# Fitting an antibody to a DUF3224 protein

This site on the DUF3224 domain-containing protein from Sphaerobolus stellatus poses a mixed chemical problem. Its strands carry aliphatic and aromatic side chains, while the neighbouring loops present charges and glycine-rich backbone. A binder must cover the greasy surface without leaving buried polar groups unpaired.

Target sequence: MSSTSIKGTISSDPFGSSPTARFIFVMNGKPNGTFVANNNVALTPFKSTSALFTYDEEAALGGTNAYSGTIGAGKFSVTLEDNSTLTADIVGGPADSQSISGSGNWQFALSPH

Starting antibody Fv: VH: QVQLVQSGAEVKKPGSSVKVSCKASGGSISNIDLSWVRQAPGQGLEWMGWILRSFGRINYAQKFQGRVIITADESSNTAYMELNSLKSEDTAVYYCAKLKVYADLEIPRIVTLVPDIWGQGTMVTVSS VL: DIVLTQTPLSLPVSLGDQASISCRSSQSVVSSNGKTYVHWYLQKPGQSPKLLIYKTSNRASGVPDRFSGSGSGTDFTLKISRVEAEDLGVYFCSQVDPNNVITFGAGTKLELK

Modelled complex:
Amino acid sequence: MSSTSIKGTISSDPFGSSPTARFIFVMNGKPNGTFVANNNVALTPFKSTSALFTYDEEAALGGTNAYSGTIGAGKFSVTLEDNSTLTADIVGGPADSQSISGSGNWQFALSPH
Amino acid sequence: QVQLVQSGAEVKKPGSSVKVSCKASGGSISNIDLSWVRQAPGQGLEWMGWILRSFGRINYAQKFQGRVIITADESSNTAYMELNSLKSEDTAVYYCAKLKVYADLEIPRIVTLVPDIWGQGTMVTVSS
Amino acid sequence: DIVLTQTPLSLPVSLGDQASISCRSSQSVVSSNGKTYVHWYLQKPGQSPKLLIYKTSNRASGVPDRFSGSGSGTDFTLKISRVEAEDLGVYFCSQVDPNNVITFGAGTKLELK
Repeated sequence: MSSTSIKGTISSDPFGSSPTARFIFVMNGKPNGTFVANNNVALTPFKSTSALFTYDEEAALGGTNAYSGTIGAGKFSVTLEDNSTLTADIVGGPADSQSISGSGNWQFALSPH
Repeated sequence: QVQLVQSGAEVKKPGSSVKVSCKASGGSISNIDLSWVRQAPGQGLEWMGWILRSFGRINYAQKFQGRVIITADESSNTAYMELNSLKSEDTAVYYCAKLKVYADLEIPRIVTLVPDIWGQGTMVTVSS
Repeated sequence: DIVLTQTPLSLPVSLGDQASISCRSSQSVVSSNGKTYVHWYLQKPGQSPKLLIYKTSNRASGVPDRFSGSGSGTDFTLKISRVEAEDLGVYFCSQVDPNNVITFGAGTKLELK
């Protein structure tokens, strides 16, 4: 089995209410995809320009994808339902590691060809 | 879990059009990839087209190109399949089905599409 | 275009028998990971198709372990280790071609002798 990693950025995504529970992972370059997630609890603001999306063989890219994992102590790590992962060394976030969970959706800006 | 509920049976004359609805619950239609498949009486399953919301793409089977229109309405959480210029050969049960989509992002031209949740079907009878 | 040929078209059985259904593709369609996949459905009279096996060998949620799938290249098999009355109906195989066109086999009717 071979594993594939796609580089990108990840950040907490503030919206007009505080606290915010959203984060967004954006792939660098091609393919150009975005995972928009809603965490079950508010997130201490964080970001990374060195996030990795990792999957074996194929990733599940449709519908709503649940995840669980941890954030804090300079690290972010979640596992999605298909066992793909989003991981990063982060700036910000909680001082101590804590559990997170939620769900998100992939969106791709692809042309047919 | 997503559920798909389709509109009721219809009887149509040749040359007319039909628009079958597929209402989603347990999820937003904007996050659901859908396929339309039909089954003539006593026959197998025939793919008509899909809408991949995750990819912003629609594709129709060559046989139906020009006659079929697949759409979705987020405000009513409902997808539609419209088939125009009906013929008696279009008599069939029409299904909507949610697609699971898998891909290797390094080679995205070929995706794995799996209809997993099906609506109950809509019988469309075309008779003169 | 891909043609999926199922054999047999009709499979008479007694309850408790093992059943084996074949699906042959007219050409090998290789996904990005070098594998070809087939999906299996059961359609009971008056009902919509129900997914049994996806990606050749994975059972869908709620599908009993008496169902198994195998195969590679152009040749795929669905097996039922001990047929029960609820297993009767028409079995379809399905495949996606390189143009992302979904194709179905003609079906195999599993019926009592």

The structures and binding effects described here, however plausible, are computed rather than measured. Numbering is sequential along each chain. Binder residues are marked VH or VL, and unmarked residues belong to the target. Each variant is made from the template, the best design so far.

## 1. VH position 33

Problem: Would swapping the template for the VH aspartate 33 to leucine variant improve our hit?

Solution: No, a large setback is predicted. VH Asp33, in CDR-H1, only grazes target Gly62 and Gly63, yet with leucine the antibody cannot be placed reliably. Such light contacts do not explain the loss. The aspartate stays.

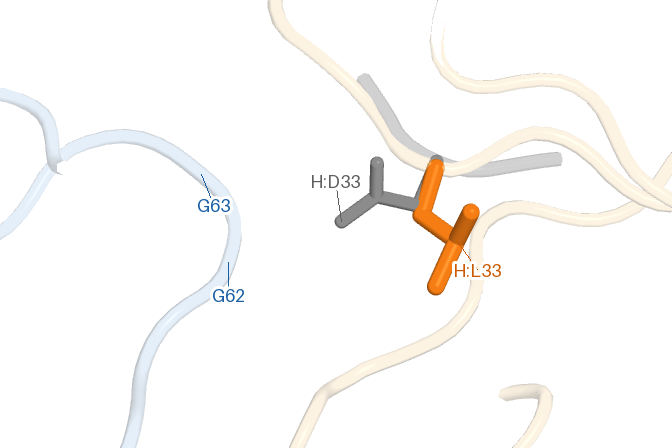
VH aspartate 33 to leucine, overlaid on the template's pose, with the old side chain gray, the new one orange and target Gly62 and Gly63 blue. These views use one predicted model apiece and draw its polar contacts as dashes; the text counts only contacts that most of the models share.

## 2. VH position 105

Problem: Would VH leucine 105 to phenylalanine be a gain or a loss for binding?

Solution: A large predicted loss. VH Leu105, in CDR-H3, nestles among target Ile6, Pro31, Phe53, Tyr55, Leu61 and Phe108, and its backbone hydrogen-bonds to Tyr55. Phenylalanine gives no dependable complex, perhaps because its broad, rigid ring fits this hydrophobic pocket poorly. Leucine is kept.

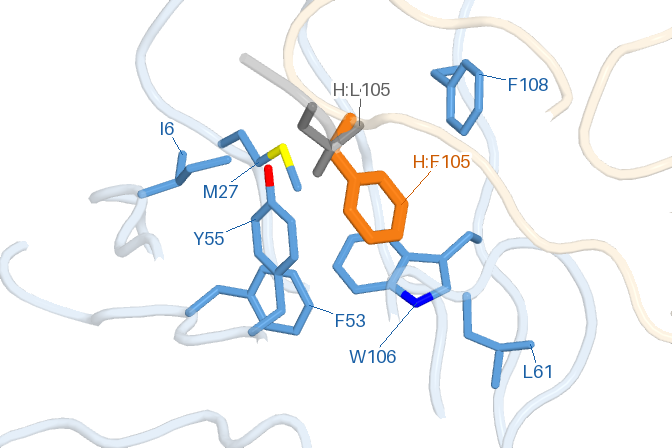
VH leucine 105 to phenylalanine, among target Ile6, Phe53, Tyr55 and Phe108.

## 3. VH position 57

Problem: Explain what VH arginine 57 to isoleucine does to binding.

Solution: It is predicted to impair binding severely. VH Arg57, in CDR-H2, has no lasting target contact, so the contacts cannot explain why the variant's placement becomes uncertain. The arginine, which may support its own loop, is retained.

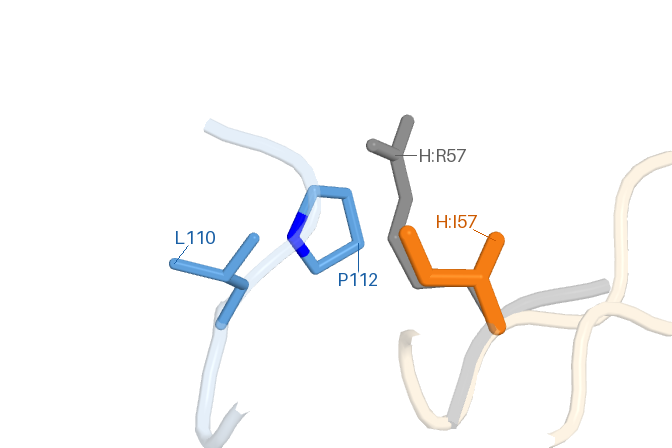
VH arginine 57 to isoleucine, overlaid on the template's pose, with target Leu110 and Pro112.

## 4. VH position 54

Problem: Is the VH serine 54 to glycine variant an improvement over the template?

Solution: No, it is a long step backward in predicted binding. VH Ser54, in CDR-H2, forms a backbone-to-backbone hydrogen bond with target Phe108. Glycine could make that bond too, but no convincing complex emerges, possibly because it loosens the loop or lacks the hydroxyl. Serine stays.

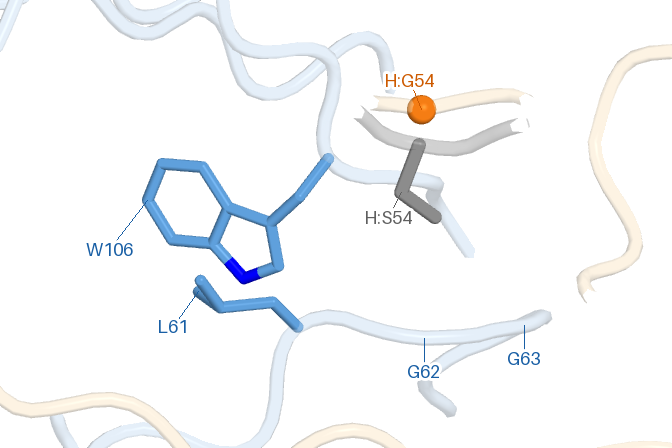
VH serine 54 to glycine, with target Leu61, Gly62, Gly63 and Trp106.

## 5. VH position 54

Problem: Could VH serine 54 to proline weaken the interaction?

Solution: Yes, it is expected to weaken it greatly. Proline lacks an amide hydrogen and restricts the backbone, and either property could disrupt the pairing with target Phe108. The variant's position is too uncertain to confirm this, and it is dropped.

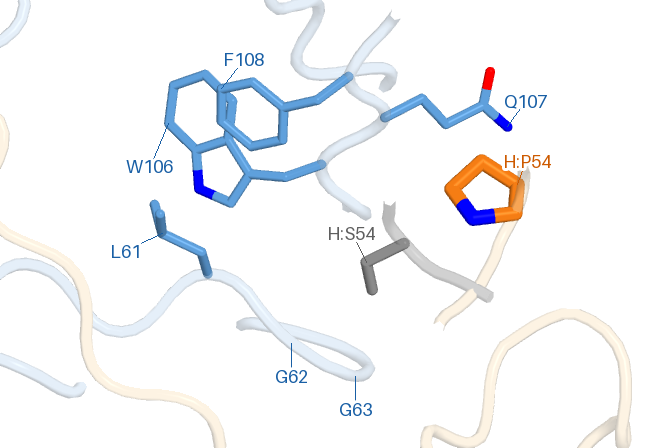
VH serine 54 to proline, overlaid on the template's pose, with target Gly62, Gly63 and Phe108.

## 6. VH positions 101 and 105

Problem: True or false: with VH valine 101 to glutamine and VH leucine 105 to methionine, the antibody no longer binds as well as the template.

Solution: True, predicted binding is far poorer. In the template's CDR-H3, VH Val101 pairs its backbone with that of target Leu61, while VH Leu105 fills the pocket. The variant has no reliable placement. A polar glutamine or a more flexible methionine could be responsible, and neither is kept.

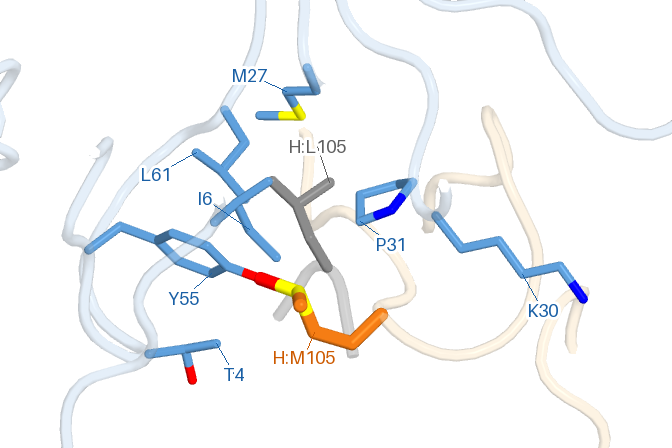
VH leucine 105 to methionine, with target Ile6, Met27, Pro31 and Tyr55.

## 7. VH position 31

Problem: Would swapping the template for the VH asparagine 31 to arginine variant improve our hit?

Solution: No, the prediction is a lateral change. VH Asn31, in CDR-H1, rests against target Asn105. Arginine preserves that contact and adds a backbone-to-backbone hydrogen bond with Gly63, which apparently brings little net benefit. The template is unchanged.

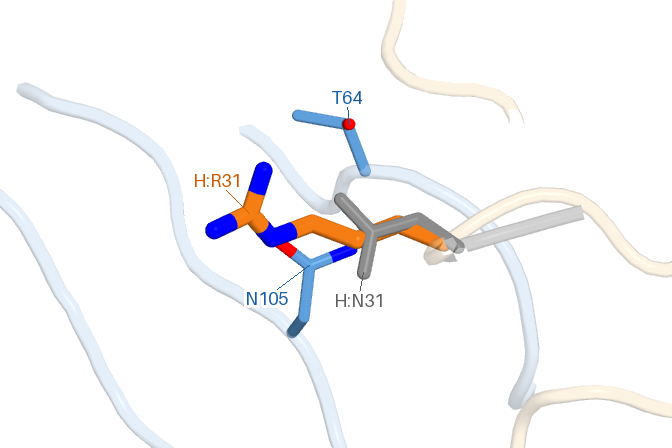
VH asparagine 31 to arginine, with target Thr64 and Asn105.

## 8. VH position 103

Problem: Would VH alanine 103 to tyrosine be a gain or a loss?

Solution: A predicted loss. VH Ala103, in CDR-H3, shares a backbone hydrogen bond with target Ala59. With tyrosine the complex is poorly defined, suggesting that this close approach leaves little room for a ring. Alanine remains.

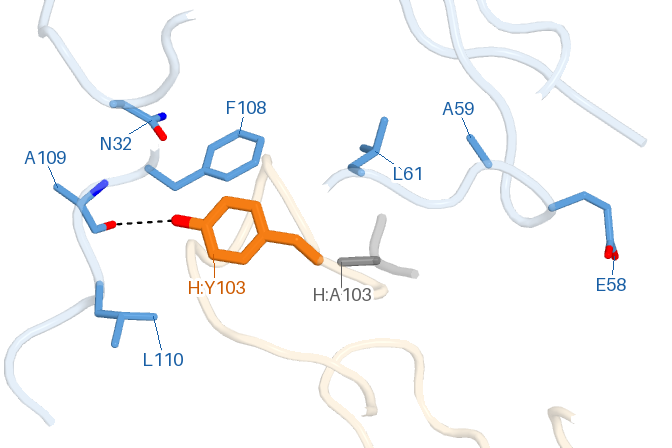
VH alanine 103 to tyrosine, with target Glu58, Ala59, Leu61 and Phe108.

## 9. VH position 54 and VL position 32

Problem: Explain what VH serine 54 to arginine, together with VL serine 32 to glutamate, does to binding.

Solution: The pair impairs predicted binding. VH Ser54 pairs with target Phe108, whereas VL Ser32, in CDR-L1, has no regular partner. Both small residues become larger and charged, and no trustworthy complex results. Their effects cannot be separated, and both mutations are discarded.

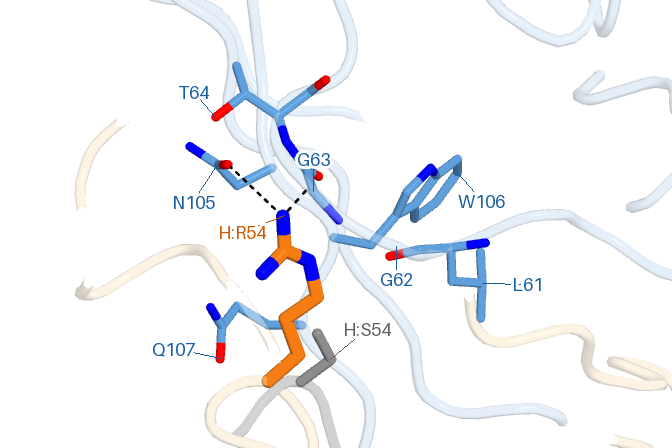
VH serine 54 to arginine, with target Gly62, Gly63, Trp106 and Gln107.

## 10. VH position 31

Problem: Is the VH asparagine 31 to tyrosine variant an improvement over the template?

Solution: Yes, a predicted improvement. Tyrosine keeps the contact with target Asn105, reaches Gln107 and pairs its backbone with Gly63. Arginine made the same backbone bond without benefit, so the ring's broader contact with the two amide-bearing residues is the likelier cause. This variant becomes the template.

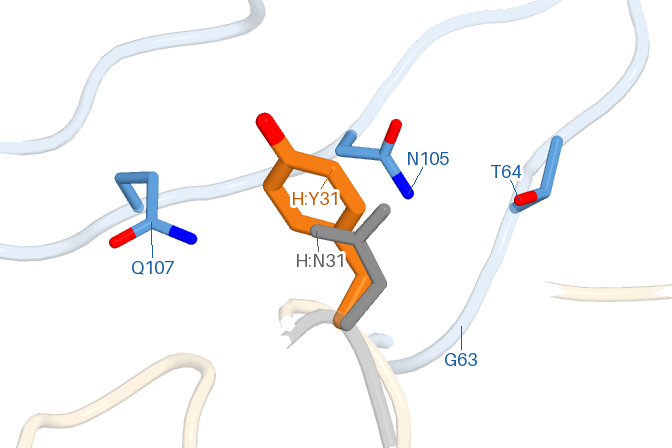
VH asparagine 31 to tyrosine, with target Gly63, Asn105 and Gln107.

## 11. VH position 101

Problem: Could VH valine 101 to serine weaken the interaction?

Solution: Yes, a sharp weakening is predicted. In this template, VH Val101 leans on target Leu61 as well as bonding to its backbone. Serine leaves the binding mode unresolved. Valine's branched, nonpolar side chain probably covers Leu61 and steadies the loop, and it stays.

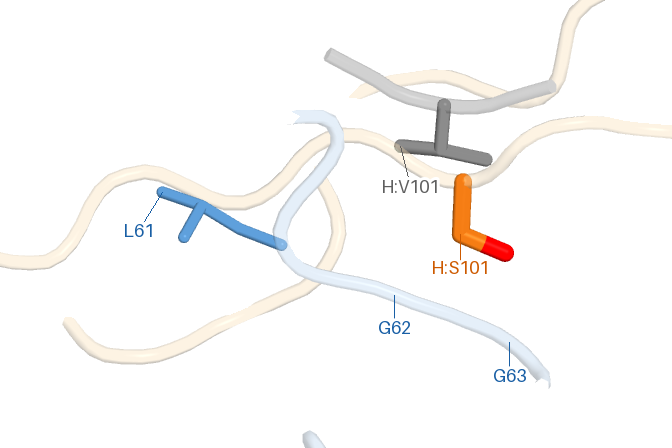
VH valine 101 to serine, with target Leu61, Gly62 and Gly63.

## 12. VH position 105

Problem: True or false: with VH leucine 105 to valine, the antibody no longer binds as well as the template.

Solution: True, it is computed to bind less well. Valine retains target Ile6 and Tyr55, including the hydrogen bond, and picks up Met27, but loses Pro31, Phe53, Ala59 and Phe108. It seems too short to fill the pocket.

Elsewhere, VH Ser54 gains contacts with Gly62 and Gly63, and VH Lys100 with Ala60. VH Tyr31 and VH Ala103 lose their backbone bonds to the target, and VH Val111 parts from Glu58. Leucine is kept.

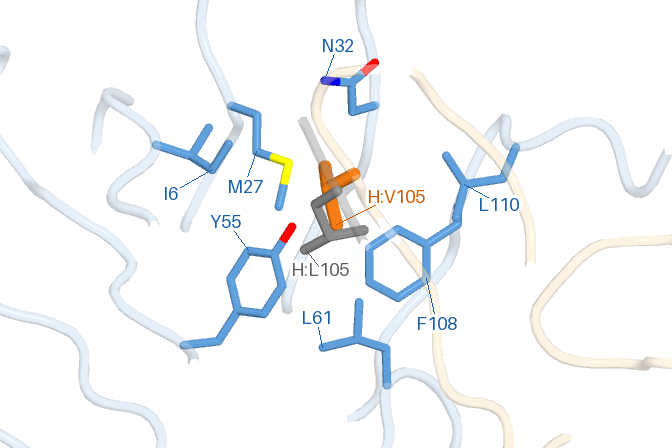
VH leucine 105 to valine, with target Ile6, Met27, Tyr55 and Phe108.

## 13. VH positions 54 and 101

Problem: Would swapping the template for a variant with VH serine 54 to methionine and VH valine 101 to alanine improve our hit?

Solution: No, a major setback is predicted. Both original residues pair with target backbone, at Phe108 and Leu61 respectively, and the variant finds no clear position. Methionine may crowd the interface, or alanine may cover too little of Leu61. Neither is carried forward.

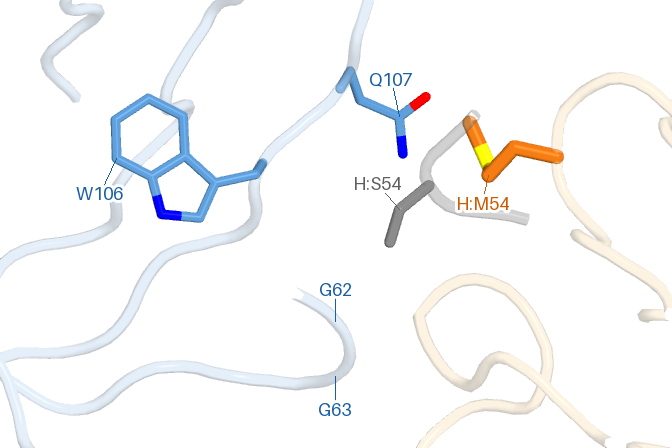
VH serine 54 to methionine, overlaid on the template's pose, with target Gly62, Gly63, Trp106 and Gln107.

## 14. VH positions 31 and 106

Problem: Would VH tyrosine 31 to asparagine plus VH glutamate 106 to lysine be a gain or a loss?

Solution: A loss in modelled binding. VH Asn31 keeps the bond to target Gly63 and both touches and hydrogen-bonds to Asn105, but no longer reaches Gln107. In CDR-H3, VH Lys106 touches Thr4 as glutamate did. Giving up the tyrosine could alone account for the loss, so the effect of the charge reversal is unclear. The template stands.

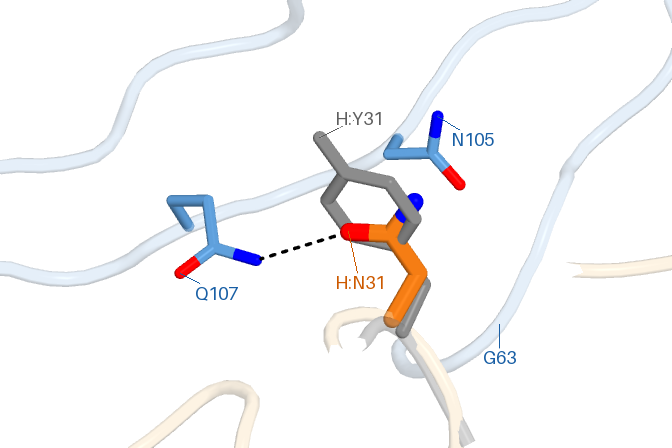
VH tyrosine 31 to asparagine, with target Gly63, Asn105 and Gln107.

## 15. VH position 31 and VL position 55

Problem: Explain what VH tyrosine 31 to asparagine, together with VL lysine 55 to isoleucine, does to binding.

Solution: The pair enhances predicted binding. In CDR-L2, VL Ile55 lies against target Glu58, replacing lysine's salt bridge. VH Asn31 hydrogen-bonds to Asn105 but gives up Gly63 and Gln107. CDR-H2 engages further: the VH Arg53 backbone bonds to Gln107, and VH Ser54 touches Gly62 and bonds to the Gly63 backbone. Meanwhile, VH Ala103 and VH Leu105 lose Ala59, and VH Val111 loses Glu58.

This variant differs from the start only by VL Ile55, so that mutation earns the credit. Perhaps the salt bridge scarcely repaid the cost of stripping water from lysine. Both mutations enter the template.

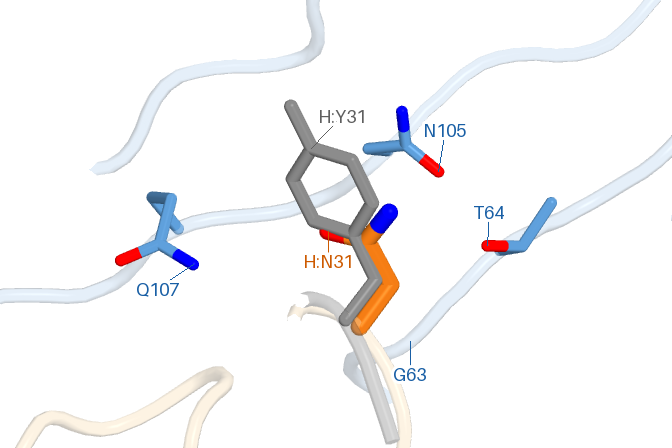
VH tyrosine 31 to asparagine, with target Gly63, Thr64, Asn105 and Gln107.

## 16. VH position 54

Problem: Is the VH serine 54 to asparagine variant an improvement over the template?

Solution: No, it is predicted to be a big step backward. VH Ser54 now sits against target Gly62, bonding to Gly63 through its hydroxyl and to Phe108 through its backbone. Asparagine is also polar but yields no credible complex, suggesting that serine's size and geometry matter. Serine stays.

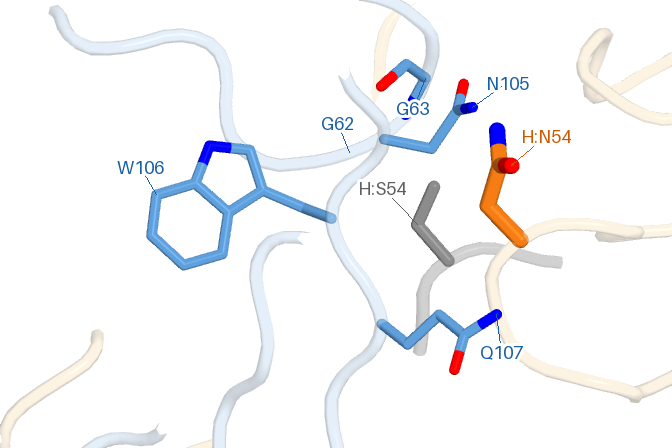
VH serine 54 to asparagine, with target Gly62, Gly63, Trp106 and Gln107.

## 17. VH position 108

Problem: Could VH proline 108 to glutamate weaken the interaction?

Solution: Unlikely; it is predicted to strengthen it. VH Pro108, in CDR-H3, touches only target Leu110. Glutamate keeps that contact and extends to Lys30, Pro31 and Ser111. It forms a salt bridge with Lys30 and hydrogen-bonds to the side chain and backbone of Ser111, while its own backbone bonds to His113. These polar partners appear to suit a carboxylate, and removing proline may also free the backbone. The mutation is kept.

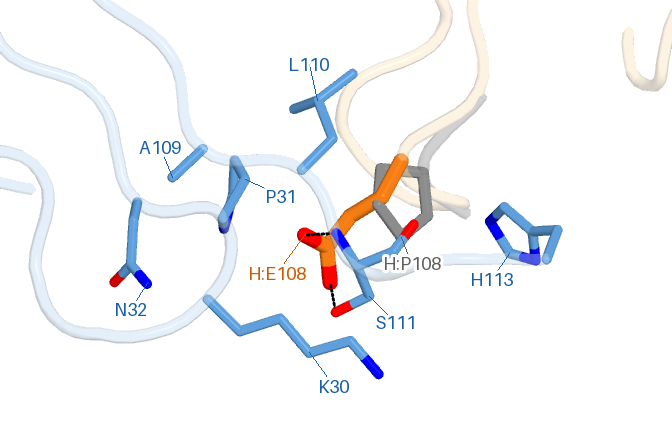
VH proline 108 to glutamate, with target Lys30, Pro31, Leu110, Ser111 and His113.

## What the target wants

The best design combines VL lysine 55 to isoleucine with VH proline 108 to glutamate. Its interface is modelled with confidence, and its predicted binding is far better than that of the start.

Final sequence: VH: QVQLVQSGAEVKKPGSSVKVSCKASGGSISNIDLSWVRQAPGQGLEWMGWILRSFGRINYAQKFQGRVIITADESSNTAYMELNSLKSEDTAVYYCAKLKVYADLEIERIVTLVPDIWGQGTMVTVSS VL: DIVLTQTPLSLPVSLGDQASISCRSSQSVVSSNGKTYVHWYLQKPGQSPKLLIYITSNRASGVPDRFSGSGSGTDFTLKISRVEAEDLGVYFCSQVDPNNVITFGAGTKLELK

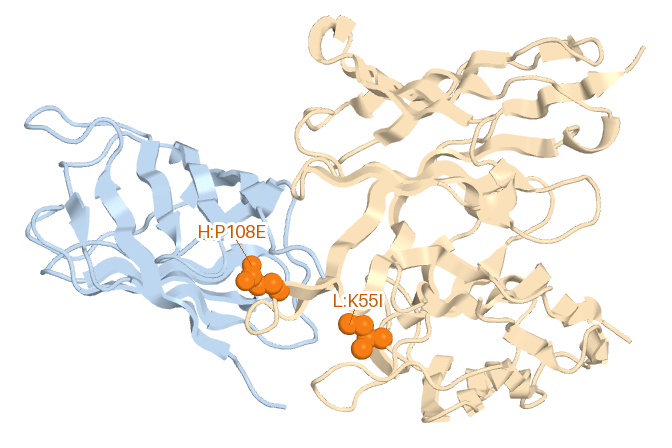
The final complex, with the target pale blue, the binder pale orange and side chains that differ from the start as orange spheres.

The predictions favor leucine at VH 105, in the hydrophobic pocket around target Ile6, Phe53, Tyr55 and Phe108, over a shorter or aromatic side chain. They also favor particular residues where backbones pair: a small hydroxyl-bearing serine at VH 54, against Phe108, and a branched, nonpolar valine at VH 101, against Leu61. VH Phe55 and VH Tyr102 add aromatic contacts, though no variant tests them.

Around this core, the predictions prefer glutamate at VH 108, facing target Lys30 and Ser111, and isoleucine over lysine at VL 55, beside Glu58. VH 31 is more tolerant, and tyrosine helps there, but it is untested alongside the final mutations. The predictions argue against replacing VH Ser54, putting a bulky ring at VH 103, or exchanging VH Asp33 or VH Arg57 for an aliphatic residue, however little those two seem to touch the target.